User: Which surface of the target does this nanobody cover? The target is a predicted URI-domain endonuclease from Pseudomonadota, possibly just one domain of it.

Target: MPAPTQCTAPWFVYILRCADGTLYTGITTDLPRRLIEHNETPRGARYTRPRRPVRLVYAEGHQDRAEASRREYALKALSRSAKEALIQQNSSSSDW

Starting nanobody: EVQLVESGGGVVQPGGSLRLSCAASGFTDSFNTMYWYRQAAGIERELIASIFNDGGTDYADSVKGRFTISRDNSENTMYLQMNSLRAEDTGLYYCVKAIIRVGTRVSIKKVWGQGTLVTVSS

This is the structural model for those sequences.
């Protein structure tokens, strides 16, 4: 039987662009699961649920929750223009 | 490239059962989050079952209690056991896998199978 992913699983810090153009920042250990939650289930965030659909515009990996949380806080503190600059650098495909 | 091959669809009477399979190949990531979607004629695709990286599952209300998603990581195969089938379960069933790449940047996409047809008719 496969074992569940343990506490050493990679953490992700991510930014979503909401339908109203605003940005949402979060962390997770299972980015695909979290994206479905944000868009398609009641388990989405209070901020993003009324602003669906949302799309992934930025993500980065971290080794543990503490690093991810510190980075999340730092990203939330950025000005809108600084966030847009960061997003511009991340030109990854967003088939999501 | 990543390939998903569904099988197990067919014609079944109401109240019957089917087991769908999805064989996944060509991926290099360690994330195992996969989904079943279905699409009836003239309707948008509906997410009906999810299995997550940690083995947790979730279901749409329309199938909860009747359908069971499972995964055999040693065979790279996901299953959907469908019991107590109803006419409204008729549709094309798609296997979907999330692909995530972790490097200096993180990217993510969904890969869709071509679908397997399930017809529930008396």
């Amino acid at each position: 039987m496969p074992a569940p992913t343990q506490c050493t699983a990679p953490w992700f810090v991510y930014i979503l662009r909401c339908a109203d153009g605003t940005l949402y920042t979060g962390i997770t250990t299972d980015l695909p699961r979290r994206l479905i939650e944000h868009n398609e289930t009641p388990r989405g965030a209070r901020y993003t649920r009324p602003r669906r659909p949302v799309r992934l515009v930025y993500a980065e990996g971290h080794q543990d929750r503490a690093e991810a949380s510190r980075r999340e806080y730092a990203l939330k503190a950025l000005s809108r223009s600084a966030k847009e600059a960061l997003i511009q650098q991340n030109s990854s495909s967003s088939d999501w | 490239e990543v390939q998903l091959v569904e099988s197990g669809g067919g014609v079944v009477q109401p109240g019957g059962s089917l087991r769908l399979s999805c064989a996944a190949s060509g991926f290099t990531d360690s994330f195992n989050t996969m989904y079943w979607y279905r699409q009836a004629a003239g309707i948008e695709r509906e997410l009906i079952a999810s299995i997550f990286n940690d083995g947790g599952t979730d279901y749409a209300d329309s199938v909860k209690g009747r359908f069971t998603i499972s995964r055999d990581n040693s065979e790279n195969t996901m299953y959907l056991q469908m019991n107590s089938l109803r006419a409204e379960d008729t549709g094309l069933y798609y296997c979907v896998k999330a692909i995530i790449r972790v490097g200096t940047r993180v990217s993510i996409k969904k890969v869709w199978g071509q679908g397997t047809l399930v017809t529930v008719s008396s």

Advisor: It covers the target helix from Leu31 to Glu40, the strand residues Phe12, Leu56 and Ala59, and the tail ending in Trp96. The binder's CDR3 supplies mostly hydrophobic contacts, while CDR1, CDR2 and the framework meet the helix. Numbering is sequential along each chain, with no antibody scheme. All structures and binding effects here are computed, so experiments might disagree.

User: What does the binder mutation N53R do?

Advisor: Asn53 in CDR2 grazes target Asp30. The candidate ranks level with the start, which remains the current lead. Arginine only brushes target Thr8, Ala9, Thr29 and Asp30, apparently too lightly to matter.

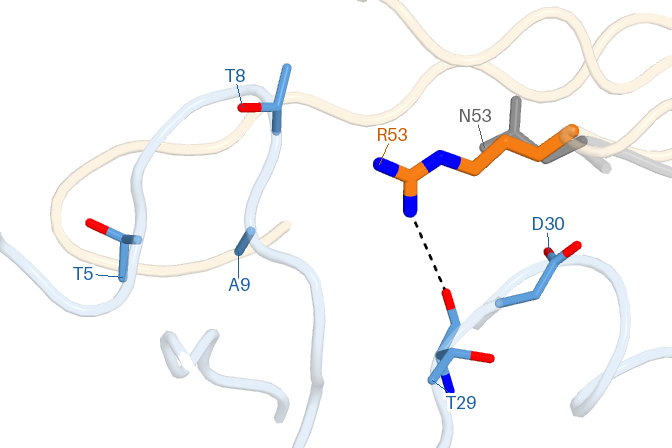
N53R, with the old side chain gray, the new one orange, and target Thr8, Ala9, Thr29 and Asp30 blue. The close-ups each come from a single predicted structure, whose polar contacts are dashed; some don't hold up in repeat predictions, and the text doesn't count them.

User: And R105F, in CDR3?

Advisor: Arg105 lies against target Asn90 and hydrogen-bonds to Ser91 and the Gln89 backbone. The predicted effect is neutral. Phenylalanine keeps only the Asn90 contact, suggesting those hydrogen bonds contribute little.

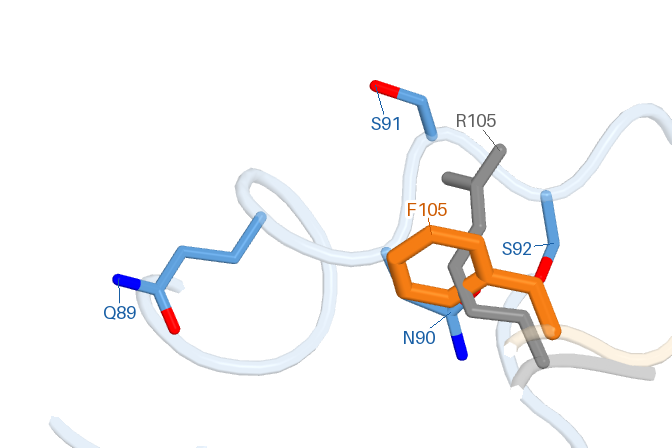
R105F beside target Gln89 to Ser92.

User: What about R105S?

Advisor: This shortens the side chain meeting target Gln89 to Ser91. The ranking is essentially unchanged. Serine bonds to the Ser91 backbone, and binder Val106 and Ile108 gain backbone bonds with target Ser93 and Asp95, without evident net benefit.

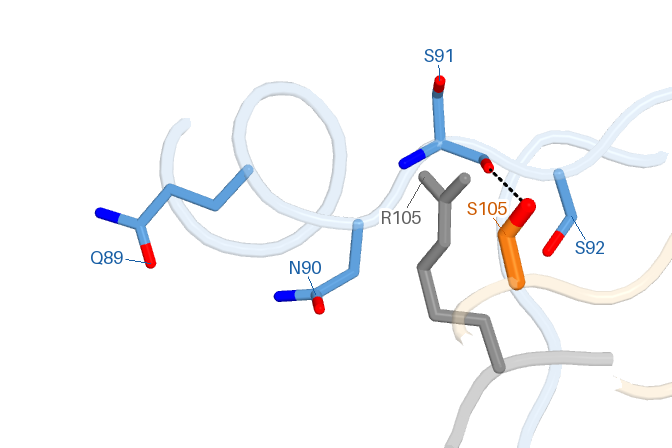
R105S with target Gln89 to Ser92.

User: And R105Y?

Advisor: Tyrosine replaces the same tail-contacting arginine, and the candidate ranks alongside the start. The ring rests on target Asn90, so a positive charge seems dispensable here.

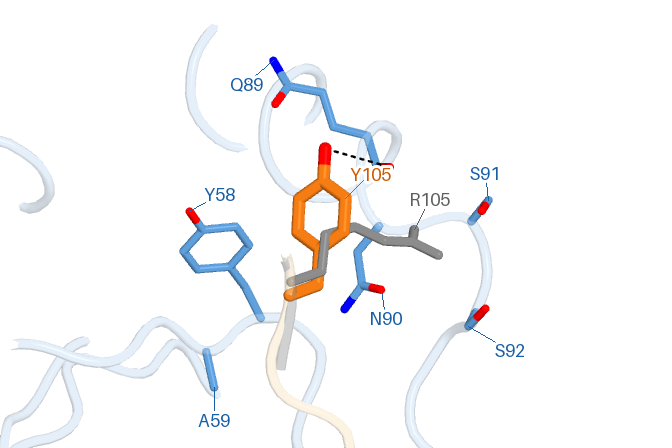
R105Y near target Ala59 and Gln89 to Ser92.

User: How does T33K/K109N fare?

Advisor: Thr33 in CDR1 hydrogen-bonds to target Asp30 and contacts Pro32, while Lys109 in CDR3 skims Asp95 and Trp96. The candidate ranks far lower. It cannot be placed reliably on the target, so contacts cannot show which mutation is responsible.

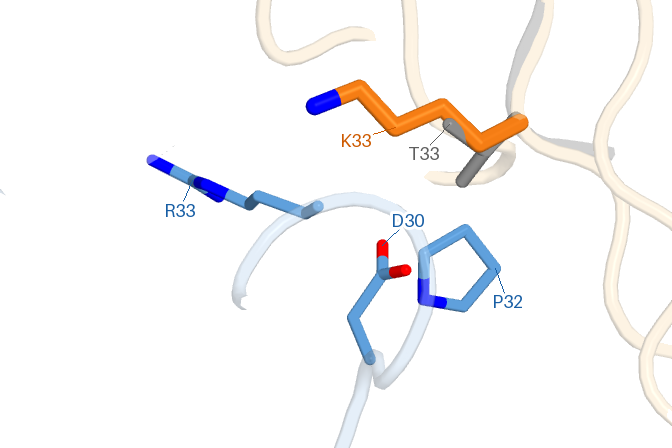
T33K overlaid on the earlier pose, with target Asp30, Pro32 and Arg33.

User: What happens with N53M?

Advisor: Methionine replaces the asparagine grazing target Asp30. The predicted effect is negative, and the pose is uncertain. Since arginine is tolerated, this position may prefer polar side chains.

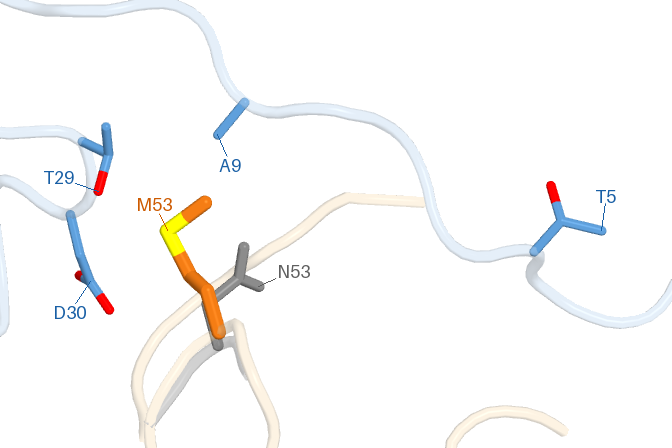
N53M near target Ala9, Thr29 and Asp30.

User: And R105E?

Advisor: This reverses the charge beside target Gln89 to Ser91. The candidate is expected to be a weaker binder. No dependable pose emerges, but with three uncharged replacements tolerated, the negative charge is the likely problem.

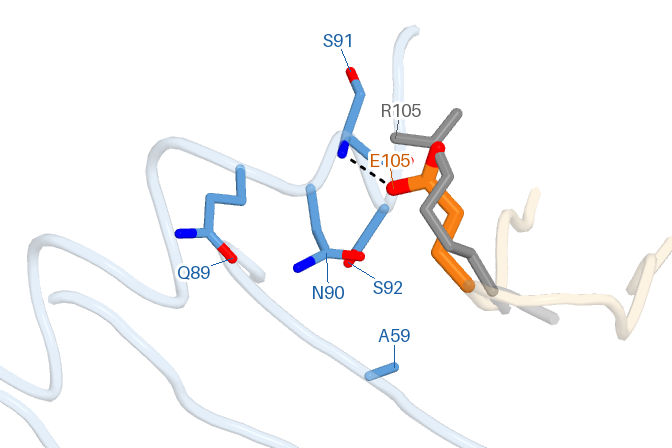
R105E beside target Ala59 and Gln89 to Ser92.

User: What about D58Y/V102R?

Advisor: Asp58 in CDR2 hardly reaches target Thr41, and Val102 in CDR3 sits against Phe12. The candidate ranks higher and becomes the current lead. The tyrosine covers target Thr41, Pro42 and Arg43. The arginine keeps Phe12, adds Thr8 and hydrogen-bonds to the Ala9 backbone. Both longer side chains widen the interface, so either could contribute.

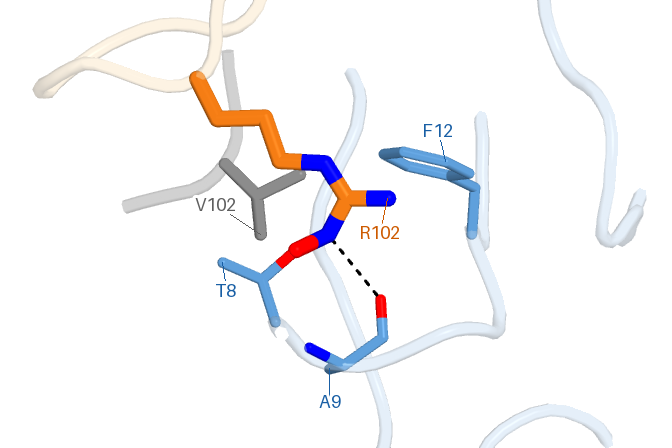
V102R with target Thr8, Ala9 and Phe12.

User: What does T33S do on that background?

Advisor: In the current lead, Thr33 only brushes target Asp30. The predicted effect is positive, and the mutation is carried forward. Serine touches Asp30 just as lightly, so local contacts don't explain the gain. Elsewhere, binder Arg102 picks up target Cys7 and binder Ile108 picks up Ser94, perhaps through a small shift in fit.

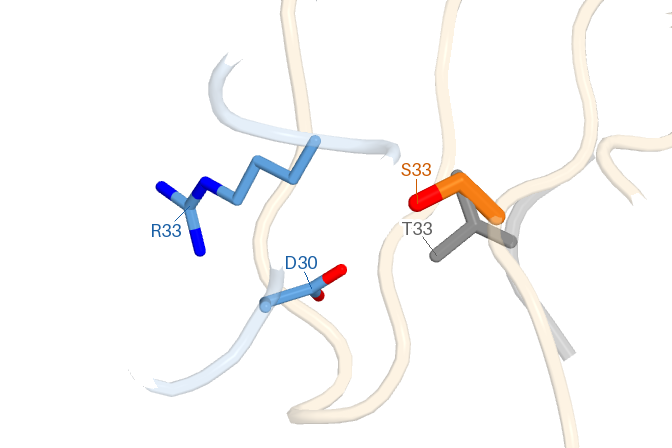
T33S near target Asp30 and Arg33.

User: And D54N/S107R?

Advisor: Asp54 in CDR2 forms a salt bridge with target Arg33, and Ser107 in CDR3 grazes Ser93. This candidate ranks lower. Asparagine scarcely meets Arg33, and the new arginine only skims target Ser92 and Ser93. Losing the charge pair is a plausible cause, though neither mutation is tested alone.

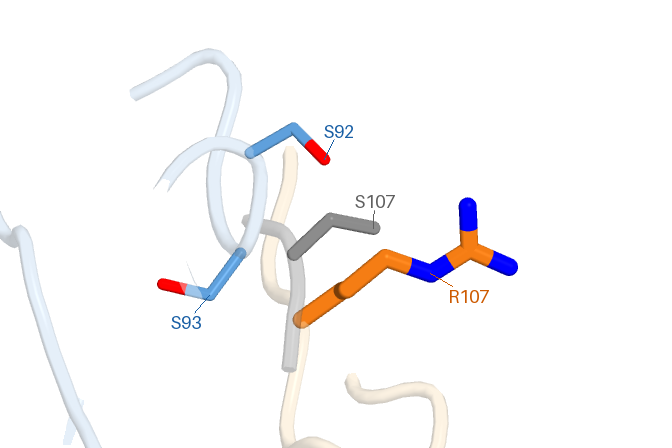
S107R beside target Ser92 and Ser93.

User: How about G103S/V106T, both in CDR3?

Advisor: Gly103 lightly touches target Gln6, while Val106 contacts Ala59 and bonds through its backbone to Ser92 and Ser93. A much weaker binder is expected. Serine finds no steady partner, and threonine keeps Ala59 and Ser92 but loses the Ser93 bond. The loop may need glycine's flexibility, valine's nonpolar surface, or both.

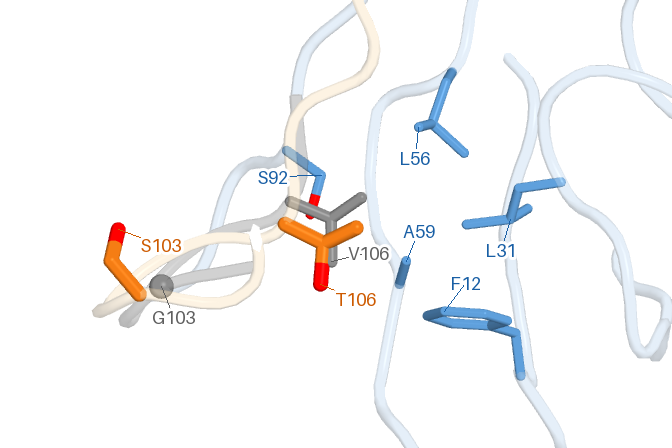
G103S/V106T with target Phe12, Leu31, Leu56, Ala59 and Ser92.

User: What does A98F do?

Advisor: Ala98 in CDR3 sits just within reach of target Pro32 and Trp96. The candidate ranks lower. The ring presses against both and against Ile36, but binder Ile108 loses target Leu31, and backbone bonds to target Arg43 and Ser93 disappear. The added bulk probably displaces its neighbors.

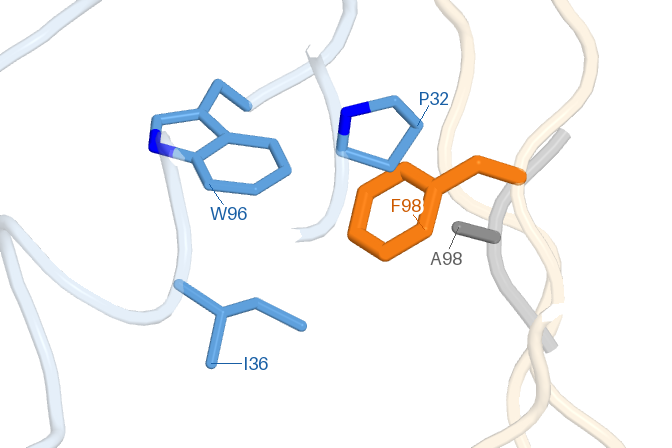
A98F among target Pro32, Ile36 and Trp96.

User: And S33F/S107D?

Advisor: These serines make glancing contact with target Asp30 and Ser93, respectively. The predicted effect is strongly negative. Phenylalanine meets target Pro32 and aspartate bonds to Ser92, but binder Tyr37 loses target Glu40, and binder Thr57 loses its backbone bond to Arg43. The ring may push the helix away, although the added charge could also matter.

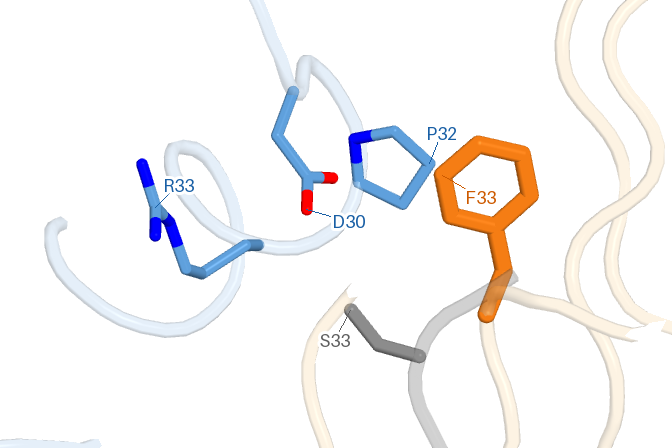
S33F beside target Asp30, Pro32 and Arg33.

User: What about I100L?

Advisor: Ile100 in CDR3 rests against target Phe12 and Pro32. The candidate is expected to be a stronger binder and becomes the current lead. Leucine keeps both contacts and adds target Leu31, while binder Lys110 gains Ile36. Branching farther from the backbone seems to suit this hydrophobic patch.

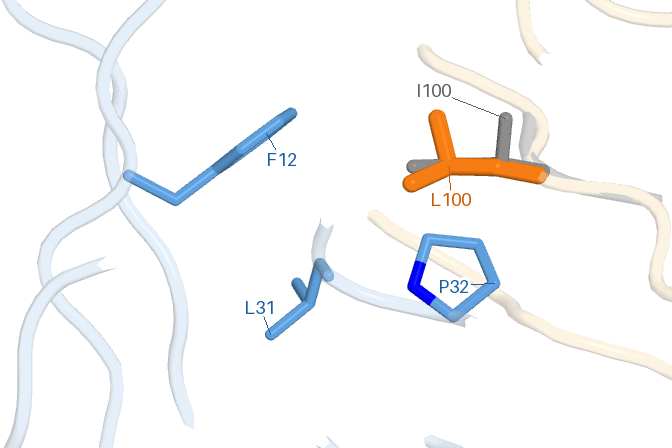
I100L with target Phe12, Leu31 and Pro32.

User: How does V106W/K110I compare?

Advisor: Val106 contacts target Ala59, Ser92 and Ser93. Lys110, also in CDR3, lies along target Ile36 and Trp96, forms a salt bridge with Glu40 and bonds through its backbone to Asp95. The candidate ranks far lower. Tryptophan adds target Phe12 but loses the Ser93 bond, and isoleucine gives up Glu40 and Ile36. Binder Arg102 also loses its bonds to the target backbone. Crowding, the missing charge, or both could be responsible.

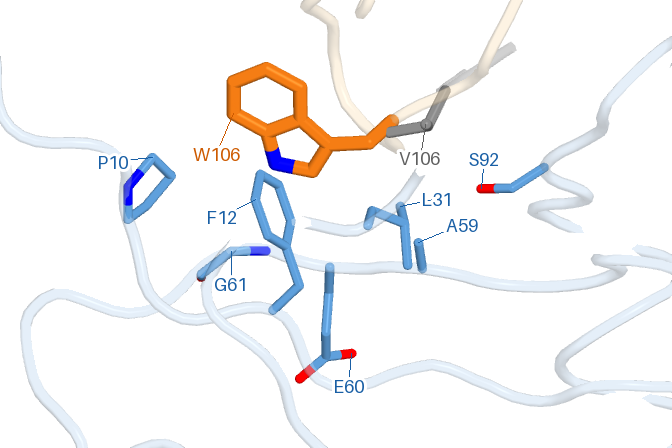
V106W near target Phe12, Leu31, Ala59 and Ser92.

User: What if Y58D restores the aspartate?

Advisor: Binder Tyr58 spans target Thr41 to Arg43. The predicted effect is neutral, so tyrosine stays. Aspartate forms a salt bridge with Arg43, perhaps offsetting lost contacts, including binder Asp54's bridge to target Arg33. This hints that V102R drives the earlier paired gain, and that the Arg33 bridge is not always essential.

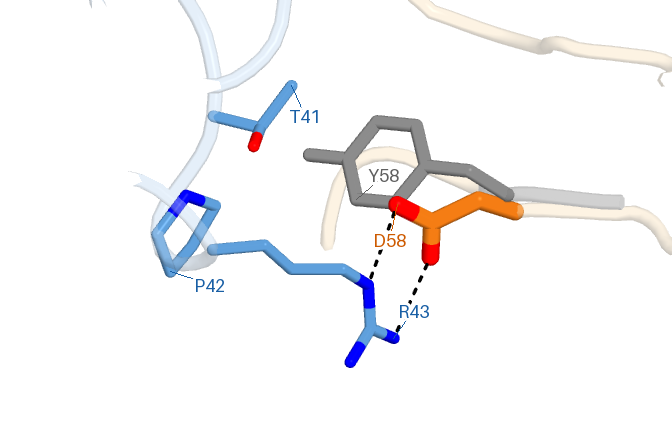
Y58D beside target Thr41, Pro42 and Arg43.

User: And R102L?

Advisor: Arg102 touches target Cys7 and Phe12 and hydrogen-bonds to the backbones of Gln6 and Ala9. The candidate is expected to be a weaker binder. Leucine retains only Phe12. Like the original valine, it has no side-chain hydrogen-bond donor, which probably explains arginine's advantage.

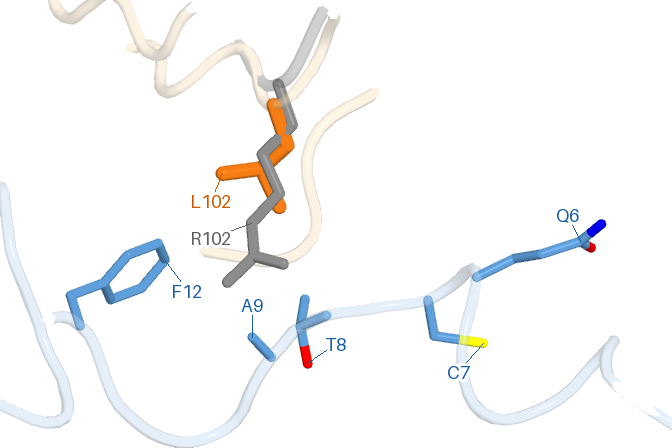
R102L with target Gln6 to Ala9 and Phe12.

User: What does F31R do?

Advisor: Phe31 in CDR1 leans on target Asp30 and Pro32. The candidate ranks about even with the current lead, which is kept. Arginine makes no lasting target contact, suggesting that the ring adds little.

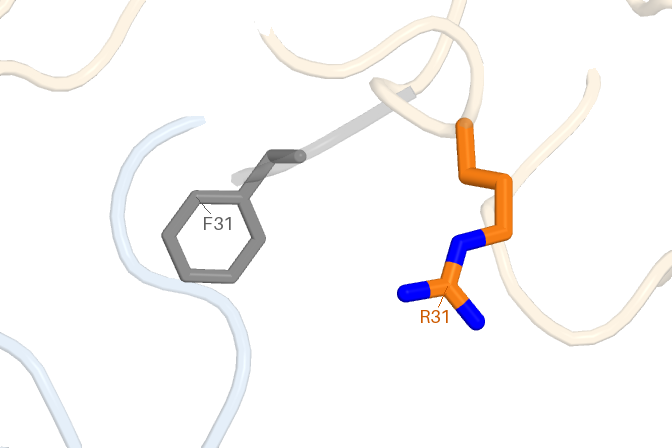
F31R, with the earlier binder overlaid on the new pose.

User: Which design ranks highest overall?

Advisor: The one carrying T33S/D58Y/I100L/V102R. It ranks far higher than the start, and its interface is predicted with moderate confidence.

Final nanobody: EVQLVESGGGVVQPGGSLRLSCAASGFTDSFNSMYWYRQAAGIERELIASIFNDGGTYYADSVKGRFTISRDNSENTMYLQMNSLRAEDTGLYYCVKAILRRGTRVSIKKVWGQGTLVTVSS

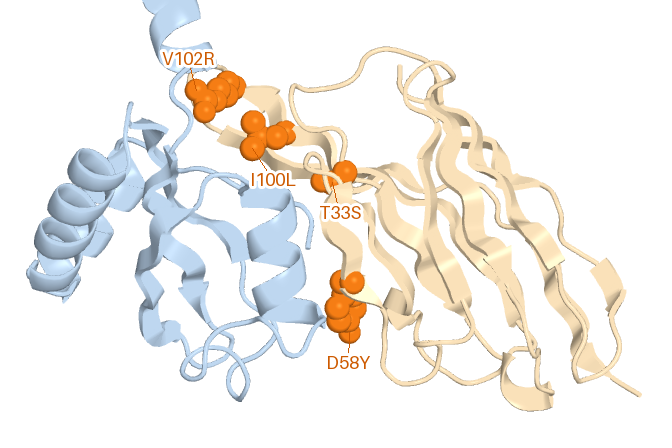
The final complex, with the target pale blue, the binder pale orange and the mutated side chains as orange spheres.

User: So what does this target want from a binder?

Advisor: The predictions favor medium-sized hydrophobic side chains in CDR3, with Leu100, Val106 and Ile108 covering target Phe12, Leu31, Pro32, Leu56, Ala59 and Trp96, while the loop's backbone pairs with the target's tail. Around that core, they favor arginine at binder position 102 to reach the target's N-terminal backbone. They also lean toward keeping binder Tyr37 and Lys110 facing target Glu40, and binder Asp54 facing Arg33, though that evidence comes from paired mutations.

Small residues are preferred at binder positions 33 (serine) and 98 (alanine), while 31, 53, 58 and 105 tolerate some change. The predictions argue against a bulky ring at 98, methionine at 53, leucine at 102 and glutamate at 105. Every pair that enlarges residue 33 or replaces Val106 ranks far lower, so both moves call for caution.